Q: The target is TraP, a putative bacterial transcriptional regulator: MKEAVGRRLTLEASRLGLTGTETAAGIGCSRRTWCYYEAGKSCPDAVALARLDKLGFDVLYVITGRRSEAL

The starting nanobody, numbered sequentially along its chain, is: QVQLVESGGGLVQPGGSLRLSCAASGFTFSTYAMRWVRQAPGKGPEWIAVIAINGYTIRTDSTKGRFTISRDNAKNTLYLQMTSLKPEDTALYYCAKSGGYGEKPGHDYRGPGTQVTVSS

The two are predicted to dock like this:
């Protein structure tokens, strides 16, 4: 499951046009930590997910694979 | 083809302000994140700020909030408003467009840059 979360993080960063450096800066983590999230070696905690939501990440999609449909 | 042309650089005194512009063409400007990068003499590139397609902005900590990125999609133009300039801000400033995710520089497009010189 971590690998699927990591892949969806990569896809969302791509959709938003953000590099790993930019995303890491935007959520206040190191570039290395961001790489670990994308590789599925660790998962963002709830606080990191809240910060990703602020950047425009679809956090429901990241967690579950289902897109946020309702506004 | 993608074209990015920066302008607005020049010589400015410490404490001064400057607004850089980046004119874009050859792609659908509004659907791409855009960023500013600077390179001081003898140093590697330093990322400054990005504006995401949803309008959210992220800035490097090293500029201590003195620089603000913005865009005007109607004019296909990216801006960097610089305030409280310091000699350490002296660099070539360029805008960049990424073609993909990650930090793979071989697919990014950049302009030739505009020189900013801050001298007391």
């Amino acid at each position: 499951m971590k690998e699927a979360v990591g892949r969806r993080l990569t896809l969302e960063a791509s959709r938003l046009g953000l590099t790993g450096t930019e995303t890491a800066a935007g959520i206040g983590c190191s570039r290395r930590t961001w790489c670990y999230y994308e590789a599925g070696k660790s998962c963002p905690d709830a606080v990191a997910l809240a910060r990703l939501d602020k950047l425009g990440f679809d956090v429901l999609y990241v967690i579950t694979g289902r897109r946020s449909e309702a506004l | 083809q993608v074209q990015l042309v920066e302008s607005g650089g020049g010589l400015v005194q410490p404490g001064g302000s400057l607004r850089l512009s980046c004119a874009a063409s050859g792609f659908t400007f509004s659907t791409y994140a855009m960023r500013w990068v600077r390179q001081a003499p003898g140093k590697g590139p330093e990322w400054i700020a990005v504006i995401a397609i949803n309008g959210y902005t992220i800035r490097t900590d090293s500029t201590k909030g003195r620089f603000t990125i913005s865009r005007d999609n109607a004019k296909n133009t990216l801006y960097l408003q610089m305030t409280s300039l310091k000699p350490e801000d002296t660099a070539l400033y360029y805008c960049a467009k990424s073609g993909g995710y990650g930090e793979k520089p071989g697919h990014d497009y950049r302009g030739p840059g505009t020189q900013v010189t801050v001298s007391s």

A: All structures and binding outcomes here are computational predictions, and none has been measured.

Q: Suppose the first trial puts arginine in place of the binder's Ile53. Is that an upgrade?

A: No, a predicted downgrade. This CDR2 isoleucine rests against target Leu16, and a long, charged side chain probably suits that nonpolar neighbour poorly. The variant has no reliably modelled position on the target.

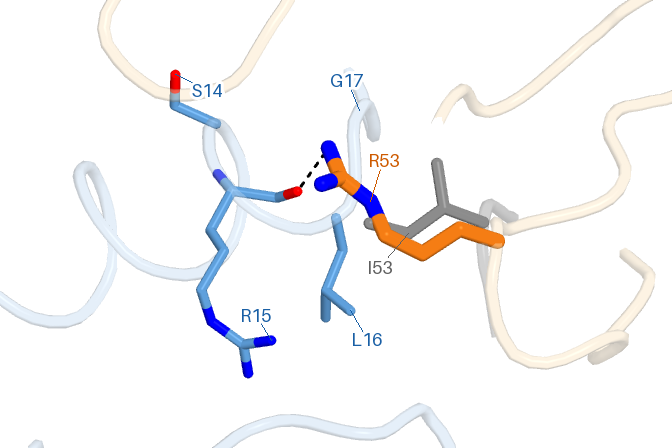
Arginine (orange) in place of binder Ile53 (gray), with target Ser14, Arg15, Leu16 and Gly17 in blue. Each close-up shows one of several predicted models, with close polar atoms joined by dashes; a bond that most other predictions lack is treated as absent in the text.

Q: Imagine tyrosine in place of Ala52 and phenylalanine in place of Tyr101. How does affinity compare?

A: It is predicted to be far lower. Ala52 in CDR2 grazes target Leu16 and Leu18, while Tyr101 in CDR3 meets target Ser14. A ring at 52 may crowd the leucines, but the new contacts are uncertain and either mutation could be responsible.

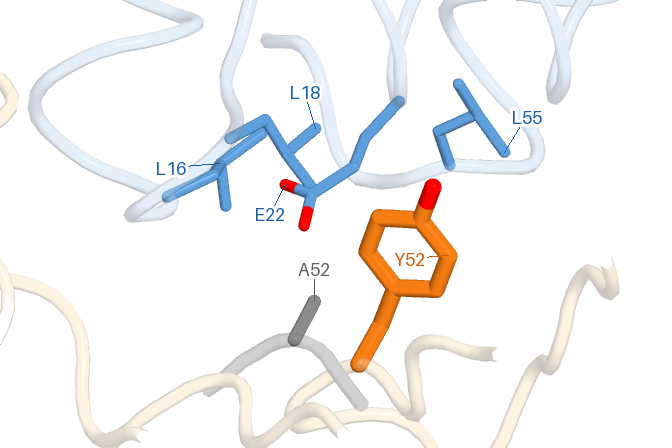
Tyrosine in place of Ala52, with target Leu16, Leu18, Glu22 and Leu55.

Q: Is binding preserved with serine in place of Asn54?

A: No, predicted binding is reduced. Asn54 in CDR2 hydrogen-bonds to the backbone of target Leu55. Serine may be too short to reach, though its placement is unresolved.

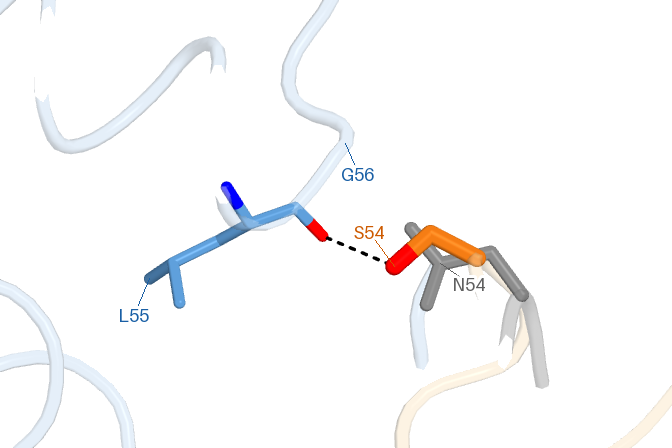
Serine in place of Asn54, with target Leu55 and Gly56.

Q: Would threonine in place of Arg35 be an upgrade?

A: No, a large computed downgrade. Arg35 in CDR1 forms a salt bridge with target Glu22 and a hydrogen bond to the backbone of target Gly17. Short, neutral threonine presumably replaces neither, and no dependable complex emerges.

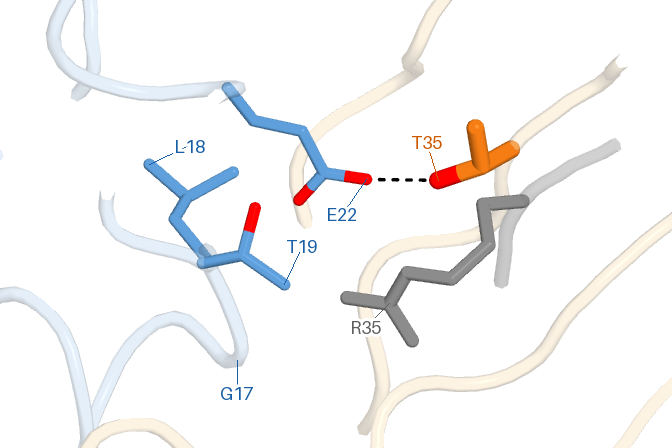
Threonine in place of Arg35, with target Gly17, Leu18, Thr19 and Glu22.

Q: How does affinity compare with asparagine in place of Tyr56?

A: Predicted affinity is higher, making this the current lead. The CDR2 tyrosine lies against target Lys54 and Leu55, whereas asparagine hydrogen-bonds to their backbones. Binder Ile53 also gains contact with target Gly17. A smaller residue may fit this helix end more comfortably.

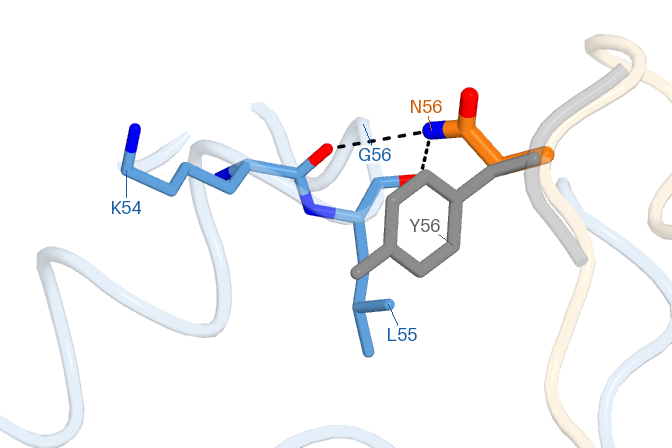
Asparagine in place of Tyr56, with target Lys54, Leu55 and Gly56.

Q: Is binding preserved with valine in place of that Asn56?

A: Preserved and improved in the prediction, so valine carries forward. It trades the hydrogen bonds for nonpolar contact with target Leu55, while the binder's Ile53 and Tyr101 lose touch with target Gly17 and Ser14, respectively. Compact packing seems worth more here than those bonds.

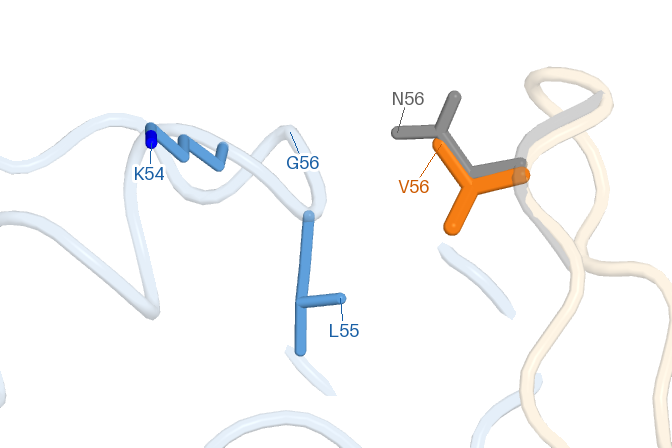
Valine in place of Asn56, with target Lys54, Leu55 and Gly56.

Q: Suppose glycine goes in place of Ile58. Does that help?

A: No, expected binding falls sharply. Ile58 in CDR2 covers target Leu18, Ala25, Gly26 and Leu55. The new arrangement is uncertain, but glycine would likely leave that hydrophobic patch bare and loosen the binder's backbone.

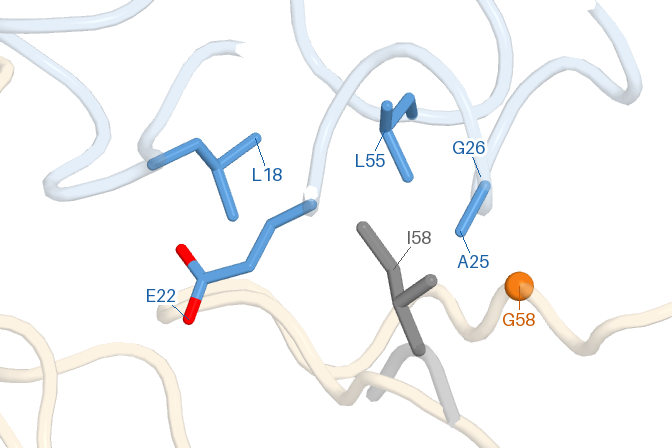
Glycine in place of Ile58, with target Leu18, Ala25, Gly26 and Leu55.

Q: Imagine the current lead, now carrying Val56, with threonine in place of Arg35. How does it compare?

A: Its computed affinity is far lower, with no trustworthy placement. Arginine here both presses against and pairs with target Glu22, and still bonds to the target's Gly17 backbone. Val56 apparently cannot make up for losing that anchor.

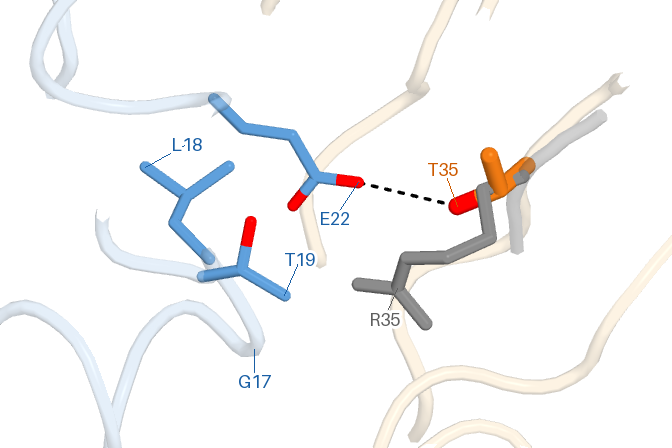
Threonine in place of Arg35, with target Gly17, Leu18, Thr19 and Glu22.

Q: Does binding hold up with aspartate in place of Ala33?

A: No, it is predicted to drop greatly. Ala33 in CDR1 sits against target Gly17. Aspartate's contacts are unknown, but burying a negative charge beside that loop's backbone carbonyls could be costly.

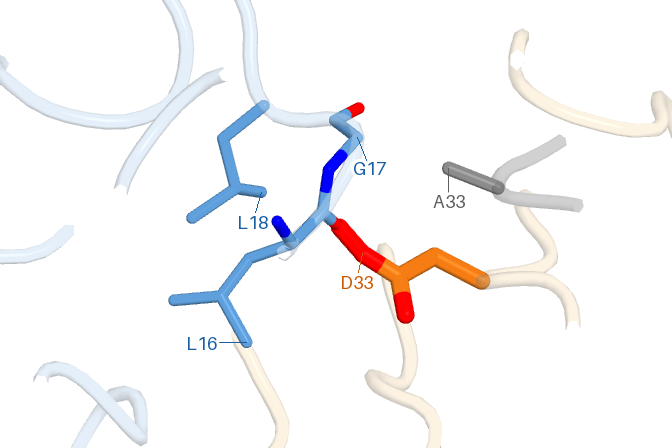
Aspartate in place of Ala33, with target Leu16, Gly17 and Leu18.

Q: Would glycine in place of Arg35, plus valine in place of Ile58, be an upgrade?

A: No, a large predicted downgrade, without a settled complex. Glycine removes the charge that pairs with target Glu22, and valine shortens the side chain covering target Ala25 and Leu55. The threonine trials suggest that losing arginine could suffice, leaving valine's share unknown.

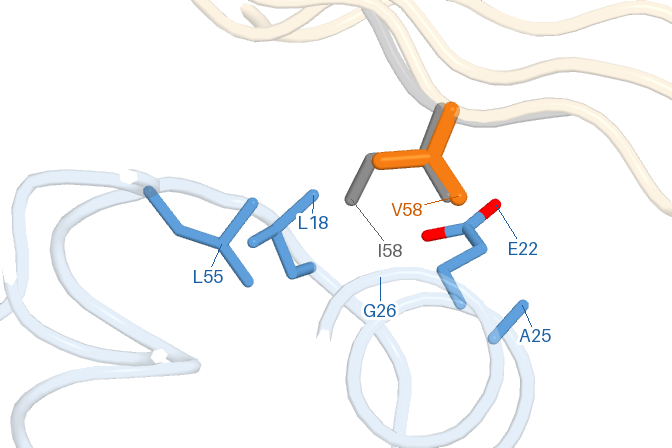
Valine in place of Ile58, overlaid on the earlier design's pose, with target Leu18, Ala25, Gly26 and Leu55.

Q: Picture valine in place of Ala52 and aspartate in place of Ile53. What happens to affinity?

A: Modelled affinity is far lower. In the current lead, Ala52 touches target Leu18, while Ile53 leans on target Leu16 and shares a backbone hydrogen bond with it. A charge beside that leucine seems unfavorable, but the geometry is unclear and this trial cannot separate the mutations.

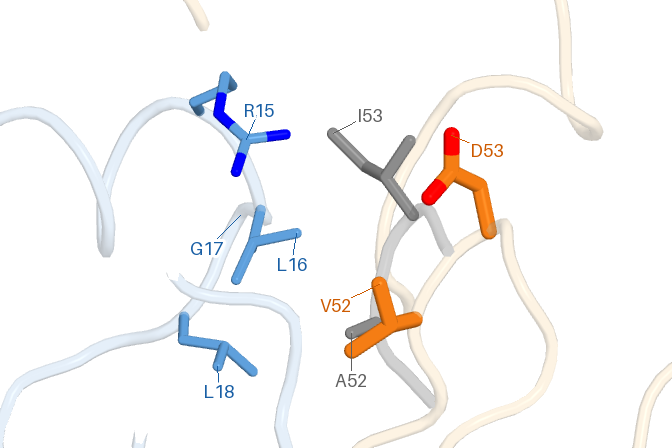
Valine in place of Ala52 and aspartate in place of Ile53, overlaid on the earlier design's pose, with target Arg15 through Leu18.

Q: Is binding preserved with isoleucine in place of Ala52 and tyrosine in place of Val56?

A: No, computed binding is reduced. Ile52 keeps alanine's contact with target Leu18 and reaches target Leu55, which Tyr56 touches as valine does. Binder Ser98 and Tyr101 gain contacts with target Gly17 and Ser14, but binder Ile53 and Asn54 let go of target Leu16, backbone bond included. The added bulk may shift CDR2.

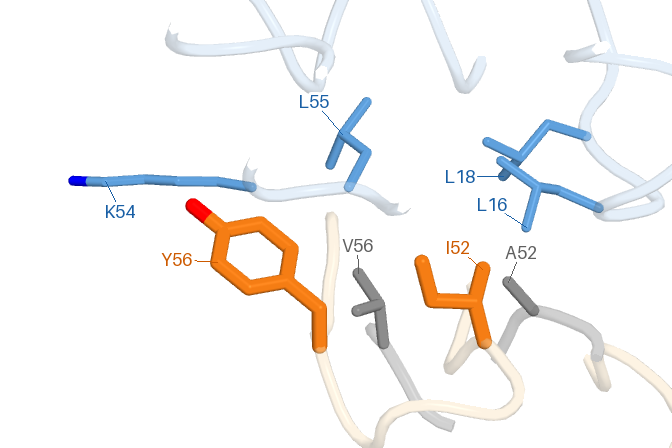
Isoleucine in place of Ala52 and tyrosine in place of Val56, with target Leu16, Leu18, Lys54 and Leu55.

Q: Suppose leucine goes in place of both Val56 and Pro105. Is that better?

A: No, it is predicted to be worse. Leu56 still meets target Leu55, while position 105 in CDR3 loses proline's faint touch on target Thr19. These small contact changes don't clearly explain the decline.

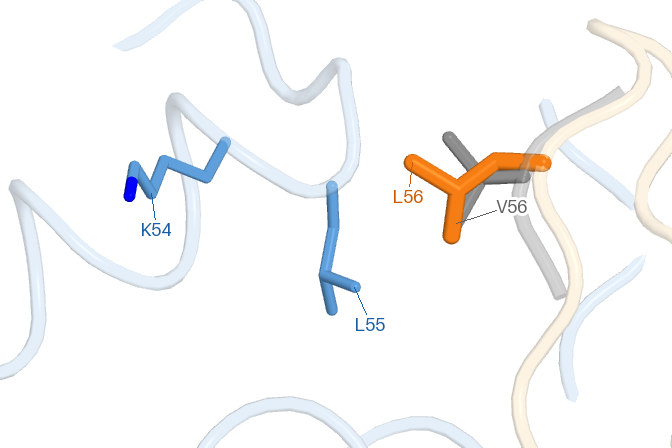
Leucine in place of Val56, with target Lys54 and Leu55.

Q: How does a version with glycine in place of Asn54 compare?

A: Expected affinity is lower. Asparagine touches target Leu16 and bonds to the target's Leu55 backbone, whereas glycine makes no lasting contact. Together with the serine result, this suggests the amide's reach matters.

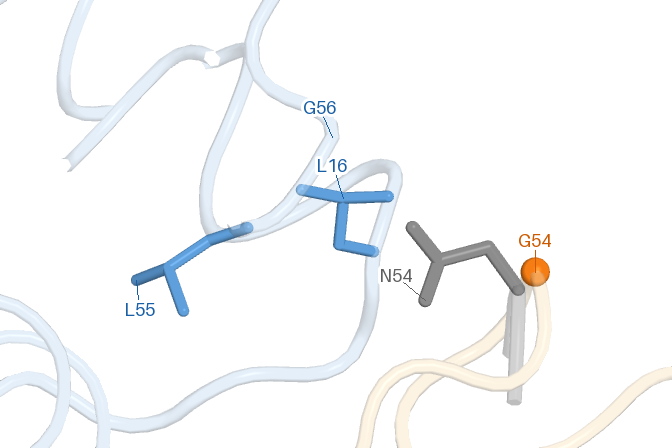
Glycine in place of Asn54, with target Leu16, Leu55 and Gly56.

Q: Is binding maintained with leucine in place of both Ala52 and Ile58?

A: No, predicted binding is much weaker. Both original residues touch target Leu18, and Ile58 extends to target Ala25, Gly26 and Leu55. Extra bulk at 52 or altered branching at 58 could spoil the fit, but no reliable structure shows which.

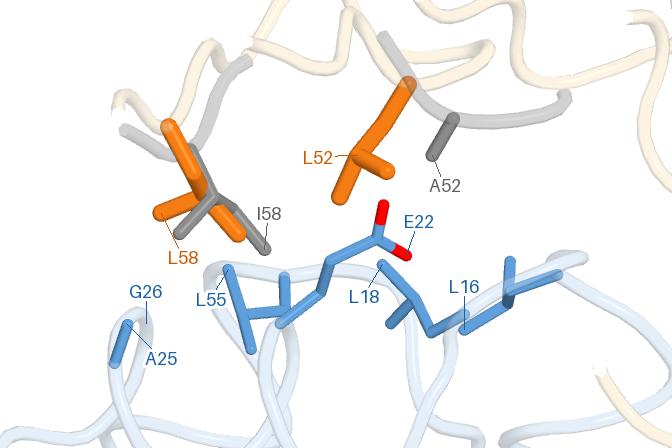
Leucine in place of both Ile58 and Ala52, with target Leu16, Leu18, Ala25 and Leu55.

Q: Would aspartate in place of Ile53, on its own, be an upgrade?

A: No, a large modelled downgrade, so aspartate alone could account for the earlier loss alongside Val52. Its contacts are unresolved, but both charges fare worse than isoleucine, suggesting that target Leu16 prefers a nonpolar neighbour here.

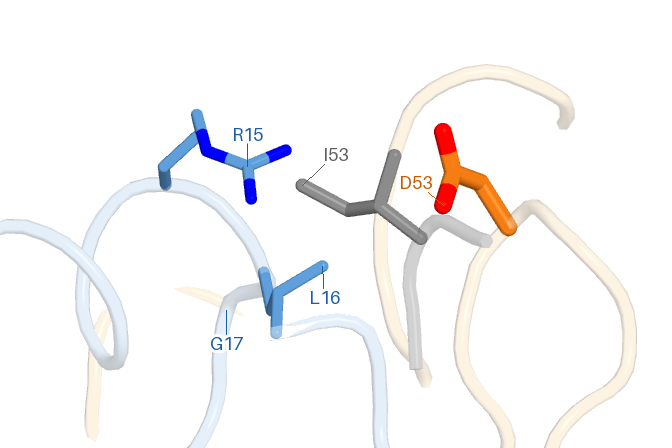
Aspartate in place of Ile53, overlaid on the earlier design's pose, with target Arg15, Leu16 and Gly17.

Q: Imagine tyrosine in place of Asn54 and valine in place of Ile58. How does affinity compare?

A: It is computed to be far lower, with no clear docking arrangement. Tyrosine probably cannot reproduce asparagine's bond to target Leu55, and valine may cover less of the hydrophobic patch. Neither effect is isolated.

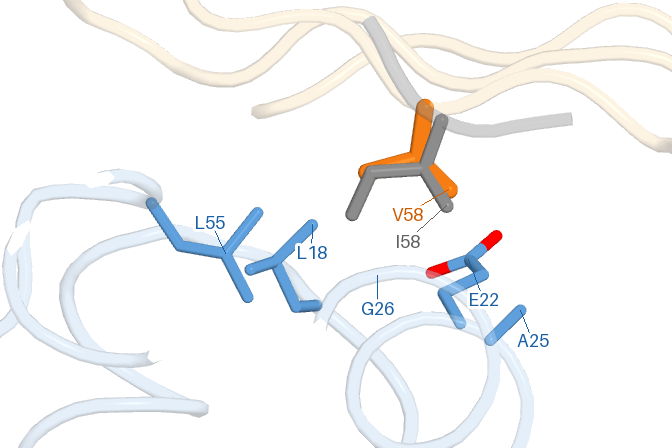
Valine in place of Ile58, with target Leu18, Ala25, Gly26 and Leu55.

Q: Is binding preserved with serine in place of Ala33 and valine in place of Ala52?

A: Preserved and improved, by prediction, and this becomes the current lead. Ser33 keeps the contact with target Gly17 and adds a hydrogen bond to the target's Leu16 backbone. Val52 fits against target Leu16 as well as Leu18, and binder Ser98 reaches target Gly17. In exchange, Ile53 loses its backbone bond to target Leu16, Asn54 its contact with that residue, and Ile58 its contact with target Leu18. Modest enlargements may fill the space better, though neither mutation earns the credit alone.

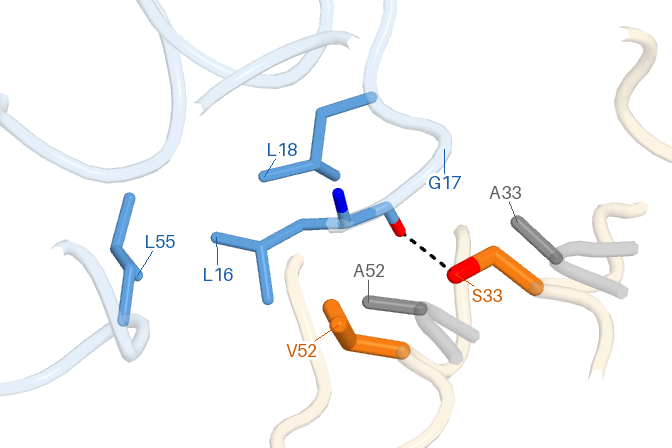
Valine in place of Ala52 and serine in place of Ala33, with target Leu16, Gly17, Leu18 and Leu55.

Q: Which design ranks best overall?

A: The one with Ser33, Val52 and Val56, which has a confidently modelled interface and far better predicted binding than the start: QVQLVESGGGLVQPGGSLRLSCAASGFTFSTYSMRWVRQAPGKGPEWIAVIVINGVTIRTDSTKGRFTISRDNAKNTLYLQMTSLKPEDTALYYCAKSGGYGEKPGHDYRGPGTQVTVSS

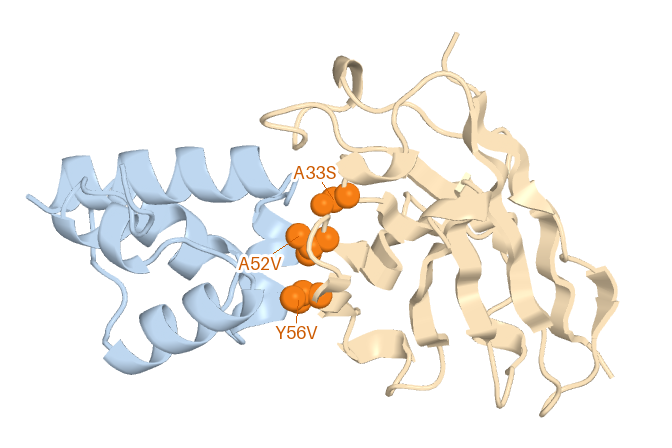
The whole final complex, with the target pale blue, the binder pale orange and side chains differing from the start as orange spheres.

Q: What does this target want from a binder?

A: The predictions favor compact nonpolar side chains around target Leu16, Leu18 and Leu55, flanked by polar anchors. On the binder, Arg35 pairs with target Glu22, while Ser33 and Asn54 bond to the target's backbone. Val52, Val56 and Ile58 supply packing, supported by Trp47 and Val50 near target Glu22, which no trial varies.

They disfavor charge at binder position 53, aspartate at 33, shortening Arg35 or Asn54, glycine at 58 and tyrosine at 56. Anything larger than valine at 52 also looks risky, though that evidence comes only from paired mutations.